# Reading a nanobody interface on a glycosyl transferase domain

The target, a putative glycosyl transferase domain protein from Chroococcales: MPSKIQVLLASGRAIIASVPAAGTAARAIERSGGGLVVNPEDPEALATAILKLYKNPDLANILGEKGRQYAEENYAFEKTLDQYEKLFSQVIS

The starting binder, a 122-residue nanobody: QVQLQESGGGLVQAGGSLRLSCAASGTTLSRHYTGWYRQAPGKEREFVATIVTDGSTYYADSVKGRFTISRDNAKNTVYLQMNSLKPEDTAVYYCAVHLLIIRRSRGDGTYWGQGTQVTVSS

Here is the predicted structure of the unmutated complex.
């Protein structure tokens, strides 16, 4: 399990991952129910996924909650969302 | 390929009950998020309920305690049991399946049924 995916799942926010569907990250997101997966090199699918979560806040919230639950059960994280948000901002920018 | 067929709508008096069904073909519902949405005339489509892959359920505040979403994996069908119906529940109800993997060839990964009318009279 890539460590970035573990941290993102624990954040409680819905994830959109541009990763190969057969890869480890995609399987983790699919098992957790914590996000959407789009194939790499598919900017239209990425834009579609972003718009889908923007227009469907109920779906985004549920995906985020399922991801956080999965991370708590499988990775034993006991960290606040603010700490994860700060870390994510530093890594993603 | 994914097709959803809703049924069970109709006219009912306030306080009554209806059960909506959403039968799916072309996909296995237990592998995806399946939800119910509704749209009243002149209003935007709104979330009603979702059942997720592990069977957990989520509800809009306006229906919590009155509506129950469930899934029968053997029949590949999702249900919405609607109790204590109010005139405000009058709408076209839509079933939707959200695939977690989005591909260009599959649109936005959401498939919709045709809708079924629910009318609650006072």
């Amino acid at each position: 399990m890539p460590s970035k995916i573990q941290v993102l799942l624990a954040s409680g926010r819905a994830i959109i991952a541009s990763v190969p569907a057969a890869g480890t990250a995609a399987r983790a997101i699919e098992r957790s129910g914590g996000g959407l997966v789009v194939n790499p090199e598919d900017p239209e699918a990425l834009a579609t996924a972003i718009l889908k979560l923007y227009k469907n806040p109920d779906l985004a919230n549920i995906l985020g909650e399922k991801g956080r639950q999965y991370a708590e059960e499988n990775y034993a994280f006991e960290k606040t969302l603010d700490q994860y948000e700060k870390l994510f901002s530093q890594v993603i920018s | 390929q994914v097709q959803l067929q809703e049924s069970g709508g109709g006219l009912v008096q306030a306080g009554g009950s209806l059960r909506l069904s959403c039968a799916a073909s072309g996909t296995t519902l237990s592998r995806h998020y399946t939800g119910w949405y509704r749209q009243a005339p002149g209003k935007e489509r709104e979330f009603v309920a979702t059942i997720v892959t592990d069977g957990s359920t989520y509800y809009a505040d306006s229906v919590k305690g009155r509506f129950t979403i469930s899934r029968d994996n053997a029949k590949n069908t999702v249900y919405l049991q609607m109790n204590s119906l109010k005139p405000e529940d009058t709408a076209v109800y839509y079933c939707a399946v959200h695939l977690l993997i989005i591909r260009r060839s599959r649109g936005d990964g959401t498939y919709w049924g045709q809708g079924t009318q629910v009318t609650v009279s006072s």

The site includes a target helix carrying Asp58, Leu59, Ile62, Leu63 and Lys66, a neighbouring helix with Ala49 and Lys52, the loop residue Gly33 and a strand through Val37. Numbering is sequential along each chain and follows no antibody scheme. Every structure and outcome here comes from computation, with nothing measured in an experiment.

## 1. Y33S

Q: What happens when Y33S puts a small side chain into CDR1?

A: Predicted affinity falls sharply. The binder's Tyr33 hydrogen-bonds to the backbone of target Gly33 and packs against that residue, Leu59, Ile62 and Leu63. The mutant cannot be placed reliably, probably because serine has neither the reach for that bond nor the bulk to cover the hydrophobic patch.

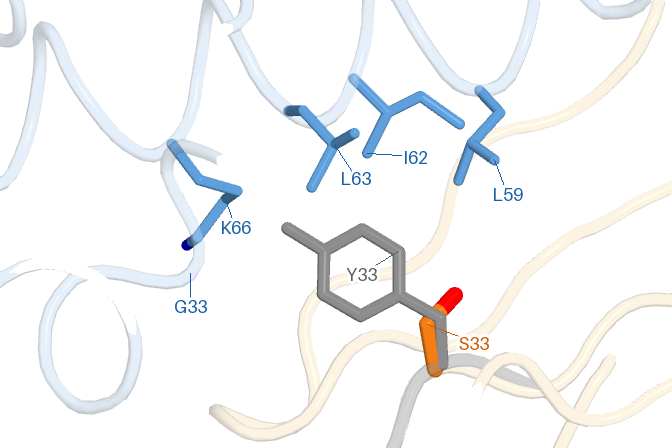
Y33S laid onto the earlier pose, with the old side chain gray, the new one orange, and target Gly33, Leu59, Ile62 and Leu63 blue. Only one of the repeated predictions is pictured each time, with dashes for its possible hydrogen bonds; a bond that most other predictions lack is treated as absent in the text.

## 2. Y58E

Q: How does Y58E, an acidic substitution in CDR2, fare?

A: It is predicted to be damaging. The binder's Tyr58 lies against target Ile62 and Lys66, whereas glutamate keeps only Ile62 and forms no salt bridge with the lysine. Binder Tyr33 also loses target Leu59, and binder His98 loses target Lys52. A broad ring seems to suit this surface better than a charge.

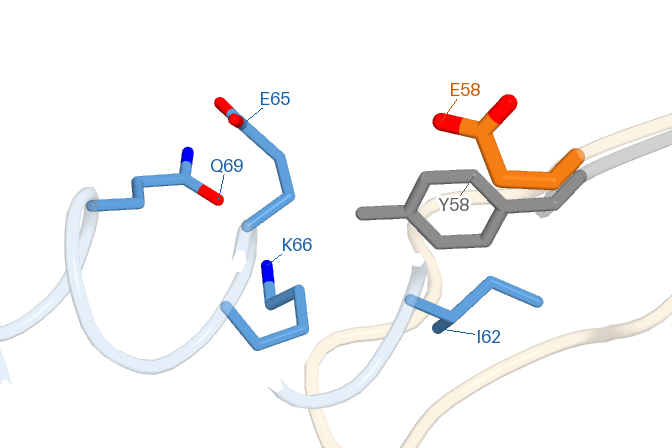
Y58E beside target Ile62, Glu65 and Lys66.

## 3. I101S

Q: What does I101S do in CDR3?

A: Predicted affinity holds steady. The binder's Ile101 packs against target Glu30, while serine merely grazes target Val37, so that packing appears dispensable. The starting design remains the best design so far.

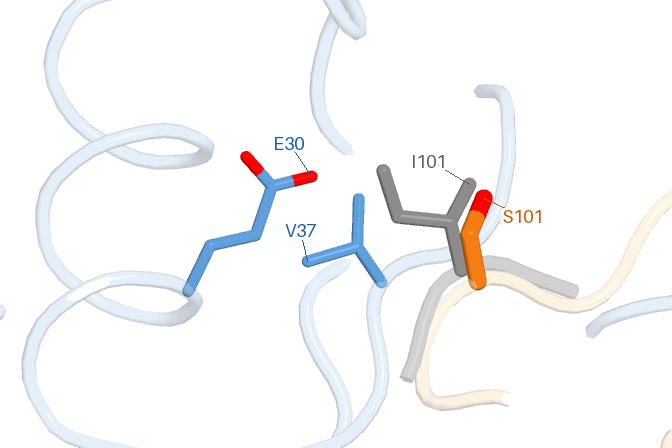
I101S with target Glu30 and Val37.

## 4. H98Y

Q: What follows from H98Y, which enlarges a CDR3 ring?

A: Predicted affinity falls. At binder position 98, both histidine and tyrosine rest on target Lys52 and Leu59, so the contacts do not explain the decline.

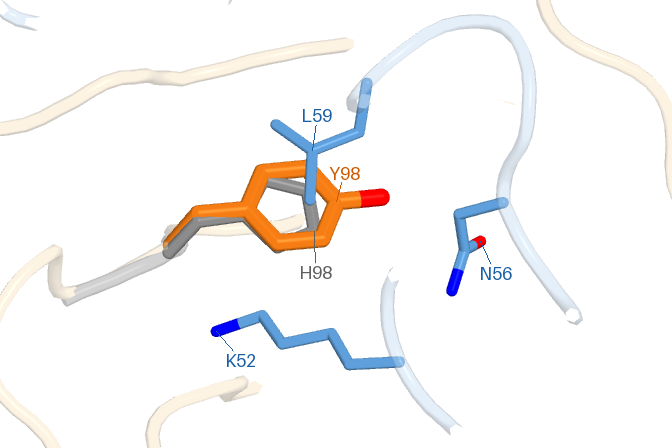
H98Y near target Lys52 and Leu59.

## 5. S56A+Y58L+R104F

Q: How does the more hydrophobic mutant S56A+Y58L+R104F compare?

A: The combination is predicted to be damaging. Binder Ser56 loses its hydrogen bond to target Lys66, Leu58 holds target Ile62 but not Lys66, and Phe104 cannot replace arginine's salt bridge to target Asp42. Packing shifts elsewhere, with both gains and losses. The missing polar bonds may matter, but no single substitution can be blamed.

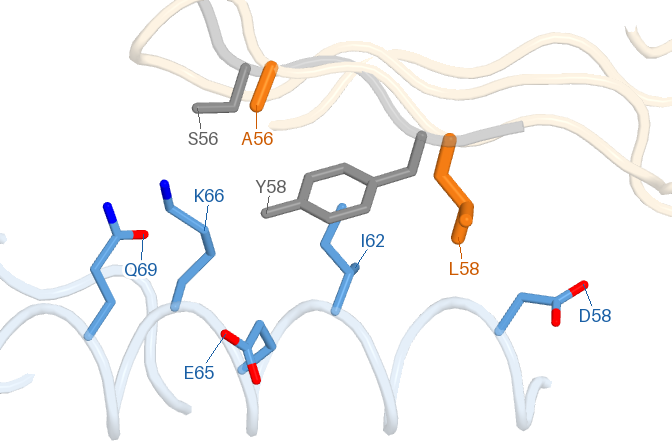
S56A and Y58L with target Ile62, Glu65 and Lys66.

## 6. L100A+R103P+D108T

Q: What about L100A+R103P+D108T, all within CDR3?

A: Predicted affinity drops steeply, and no dependable pose emerges. Beforehand, binder Leu100 pairs backbone to backbone with target Val37, Arg103 brushes target Ala21 and Asn39, and Asp108 makes a backbone hydrogen bond with target Lys52. Proline could distort the loop that presents these bonds, though its effect is not isolated.

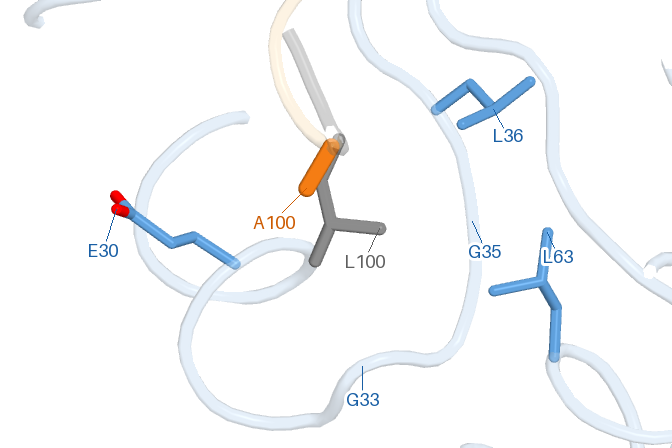
L100A beside target Glu30, Gly33, Gly35 and Leu36.

## 7. V52T

Q: What comes of V52T in CDR2?

A: Predicted affinity rises, and this mutant becomes the best design so far. Binder Thr52 packs on target Lys66 just as valine does. Binder Ser56 now packs on that lysine too, while binder Tyr33 loses target Leu59. Threonine keeps valine's branched shape and adds a hydroxyl, which may suit the polar surroundings of the lysine.

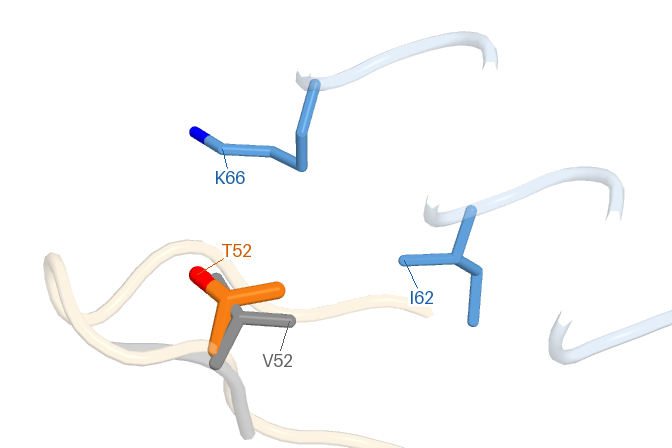
V52T next to target Ile62 and Lys66.

## 8. Y58E

Q: How does Y58E behave with Thr52 in place?

A: It is predicted to be severely damaging. Binder Tyr58 here spans target Ile62, Glu65 and Lys66, and glutamate retains only Ile62. Besides covering less of the helix, it may bring a negative charge unfavorably close to Glu65.

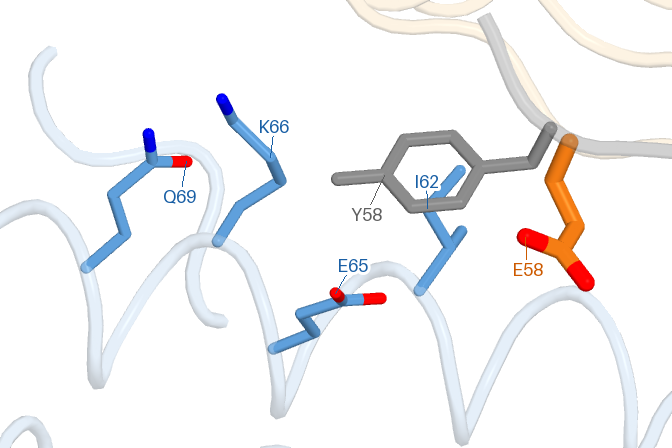
Y58E against target Ile62, Glu65, Lys66 and Gln69.

## 9. S56G+Y58D+H98F

Q: What is the effect of S56G+Y58D+H98F?

A: A large fall in affinity is predicted, with no trustworthy pose. The substitutions remove the binder's Ser56 hydroxyl, which bonds to target Lys66, and its Tyr58 ring, which covers the same helix. They also replace its His98, which rests on target Leu59. An acid at position 58 is a plausible culprit given Y58E, but the others may contribute.

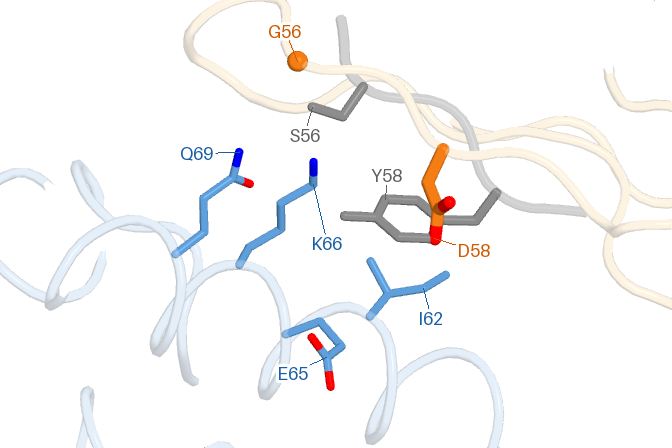
S56G and Y58D with target Ile62, Glu65 and Lys66.

## 10. Y33H

Q: What does Y33H, exchanging one ring for another, do?

A: Predicted affinity falls. Binder His33 preserves the hydrogen bond and packing with target Gly33 but no longer reaches Ile62 or Leu63. Binder Ser56 stops packing on target Lys66, while binder Leu100 picks up target Glu30. The hydrogen bond alone seems insufficient without tyrosine's hydrophobic coverage.

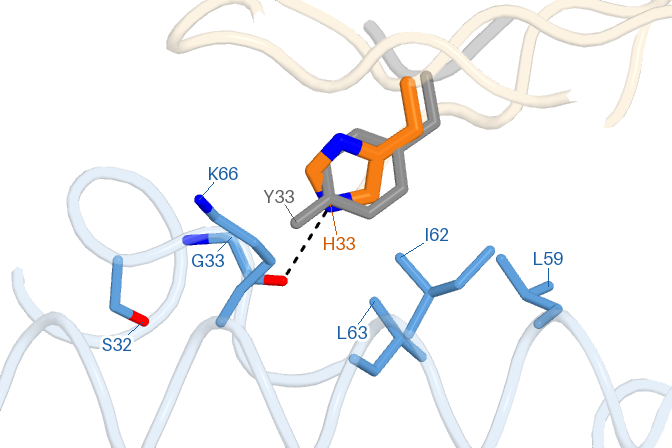
Y33H among target Gly33, Ile62 and Leu63.

## 11. D108S

Q: How does D108S, which removes a CDR3 charge, turn out?

A: It is predicted to be tolerated. The backbone hydrogen bond between binder Asp108 and target Lys52 gives way to light contact with target Thr48 and Lys52, suggesting that this bond is not essential. The V52T mutant stays the best design so far.

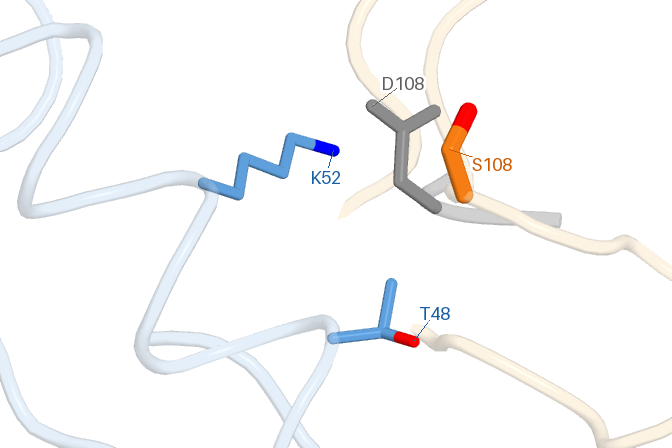
D108S near target Thr48 and Lys52.

## 12. I102K

Q: What happens when I102K adds a charge to CDR3?

A: The substitution is predicted to be advantageous and joins Thr52 in the best design so far. Binder Lys102 keeps the backbone pairing with target Val37 but gives up isoleucine's packing on target Leu36 and Ala49. Binder Ile101 gains target Ala21. These contacts do not readily explain the improvement, although they show that the pairing survives a very different side chain.

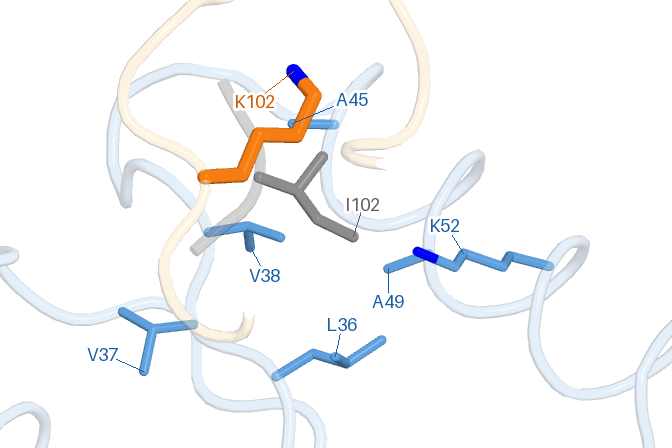
I102K with target Leu36, Val37 and Ala49.

## 13. S105G

Q: Does S105G, further along CDR3, make a difference?

A: Predicted affinity is essentially unchanged. Serine and glycine at binder position 105 both only skim target Asp42, so there is little interaction to lose. The substitution is not carried forward.

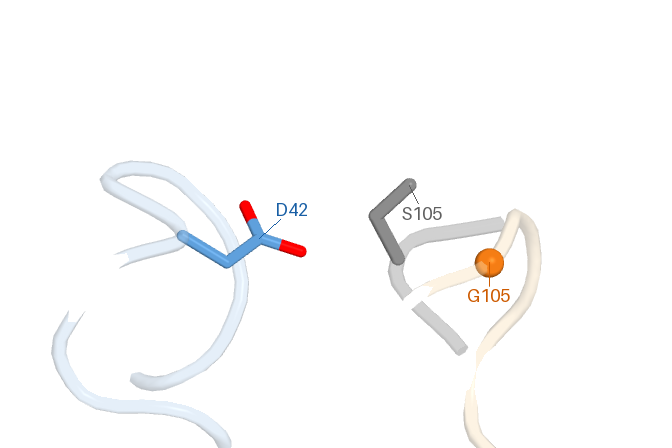
S105G beside target Asp42.

## 14. L100F+K102I+R106Q

Q: How does L100F+K102I+R106Q fare, with position 102 returning to isoleucine?

A: Predicted affinity rises, making this the best design so far. Binder Phe100 packs on target Glu30 and Gly33, Ile102 regains target Leu36 and Ala49, and both pair with the backbone of target Val37. Binder position 106 has no lasting contact before or after. Binder Gly109 gains a backbone hydrogen bond with target Lys52, while binder Ile101 loses its packing on Val37. A ring lying over the small Gly33 is a plausible benefit, but the credit belongs to the combination.

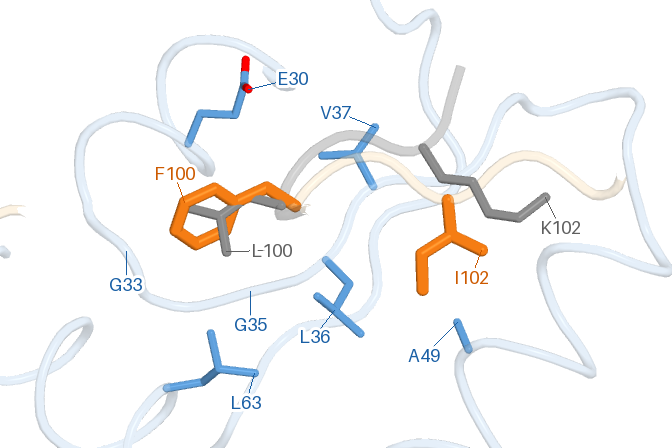
L100F and K102I with target Glu30, Gly33, Leu36, Val37 and Ala49.

## 15. S56I

Q: What does S56I do to CDR2?

A: It is predicted to be damaging. Binder Ser56 both hydrogen-bonds to and packs on target Lys66, whereas isoleucine hardly meets it. Binder Tyr58 loses the lysine as well. A small polar side chain appears to fit here better than hydrophobic bulk.

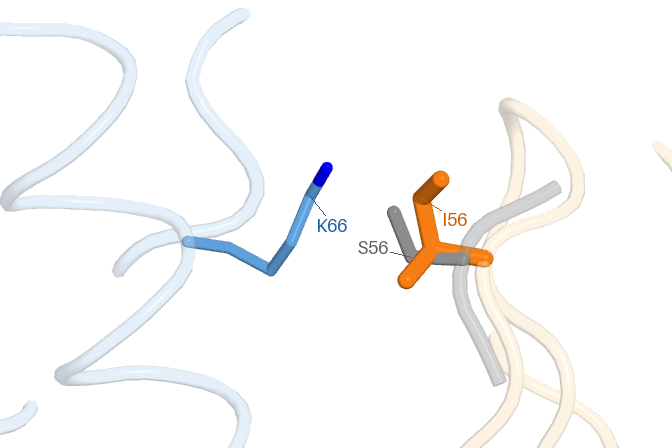
S56I next to target Lys66.

## 16. Y58E

Q: What does Y58E do alongside the altered CDR3?

A: Predicted affinity falls sharply. Without the binder's Tyr58 across target Ile62, Glu65 and Lys66, the mutant finds no convincing pose. Glutamate fares poorly on each background tested, which suggests that the ring is a main support of the interface.

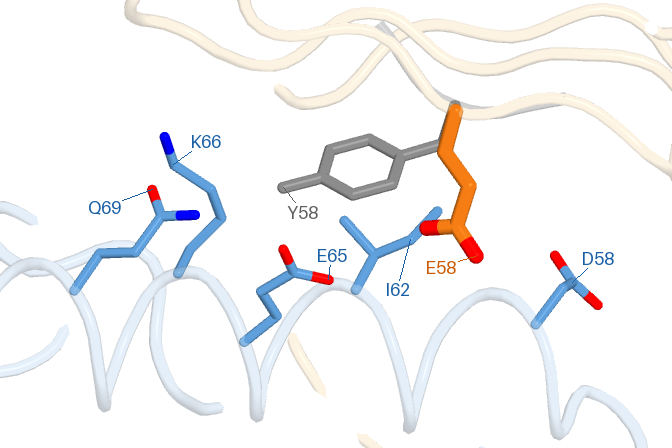
Y58E laid onto the earlier pose, near target Ile62, Glu65 and Lys66.

## 17. L99S+F100L+S105G

Q: How do the smaller side chains of L99S+F100L+S105G perform?

A: Together they lower predicted affinity. Binder Leu100 keeps target Gly33 and the Val37 pairing but loses Glu30, and the bond from binder Gly109 to target Lys52 disappears. Binder position 99 only brushes target Leu36 and Lys52 either way, and position 105 has no stable contact. The result fits a preference for Phe100, though L99S could also affect the loop.

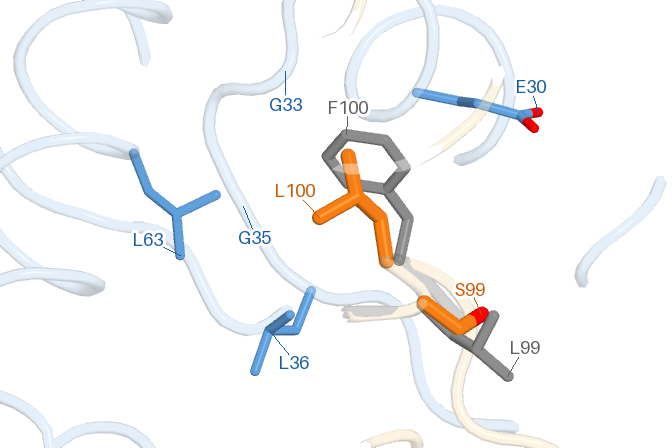
L99S and F100L with target Glu30, Gly33 and Leu36.

## 18. T52S

Q: What results from T52S, which removes a methyl group?

A: It is predicted to be strongly damaging. Binder Ser52 scarcely reaches target Lys66, and binder Phe100 shifts its packing from target Gly33 to Val37. Binder Arg31 gains a salt bridge to target Glu30 and binder His98 packs on target Lys52, without making up the loss. With V52T, this suggests that position 52 benefits from both a branch and a hydroxyl.

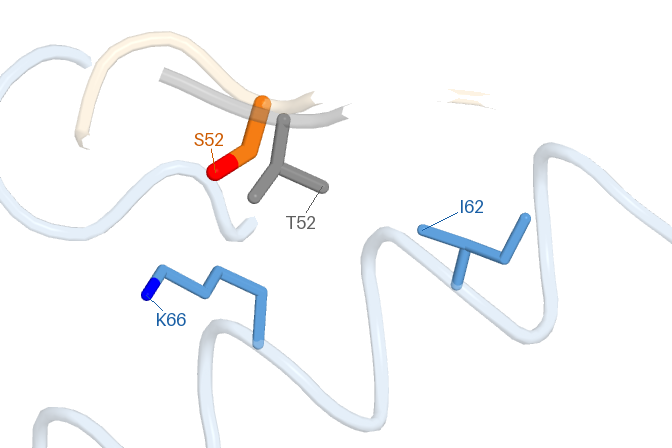
T52S beside target Ile62 and Lys66.

## The final design and what the target favors

The best design overall is mutant 14, which differs from the start by V52T+L100F+R106Q. Its modelled interface is confident, and its predicted affinity is far higher than the starting design's.

Its sequence: QVQLQESGGGLVQAGGSLRLSCAASGTTLSRHYTGWYRQAPGKEREFVATITTDGSTYYADSVKGRFTISRDNAKNTVYLQMNSLKPEDTAVYYCAVHLFIIRRSQGDGTYWGQGTQVTVSS

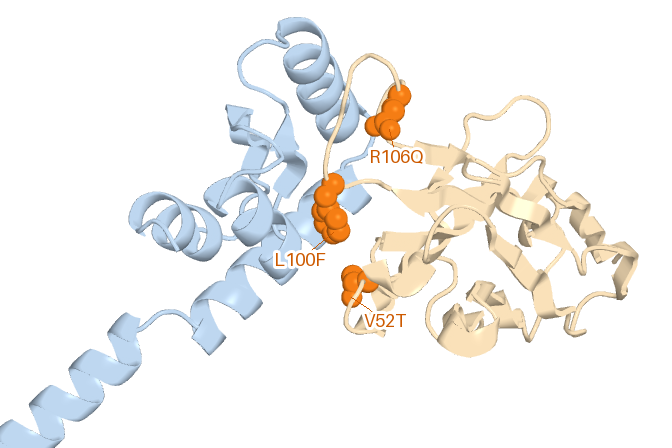
The final complex, with the target pale blue, the binder pale orange and the side chains that differ from the start as orange spheres.

The predictions favor tyrosine at two binder positions. Tyr33 bonds to the backbone of target Gly33 while covering Ile62 and Leu63, and Tyr58 lies across target Ile62, Glu65 and Lys66. Around that lysine, they favor a branched, polar Thr52 and a small, hydrogen-bonding Ser56 on the binder. Binder Asp54 adds a salt bridge there, though it is never varied.

In CDR3, binder positions 100 and 102 pair with the backbone of target Val37. Phenylalanine appears to suit position 100, on evidence from combined substitutions only, while 102 accepts isoleucine or lysine. Histidine is preferred to tyrosine at 98. Binder positions 101, 105 and 108 each tolerate the smaller residue tried.

The predictions argue against shrinking the binder's Tyr33, trimming its Thr52 to serine, putting hydrophobic bulk at its position 56, or trading its Tyr58 for an acid, even with a target lysine close by.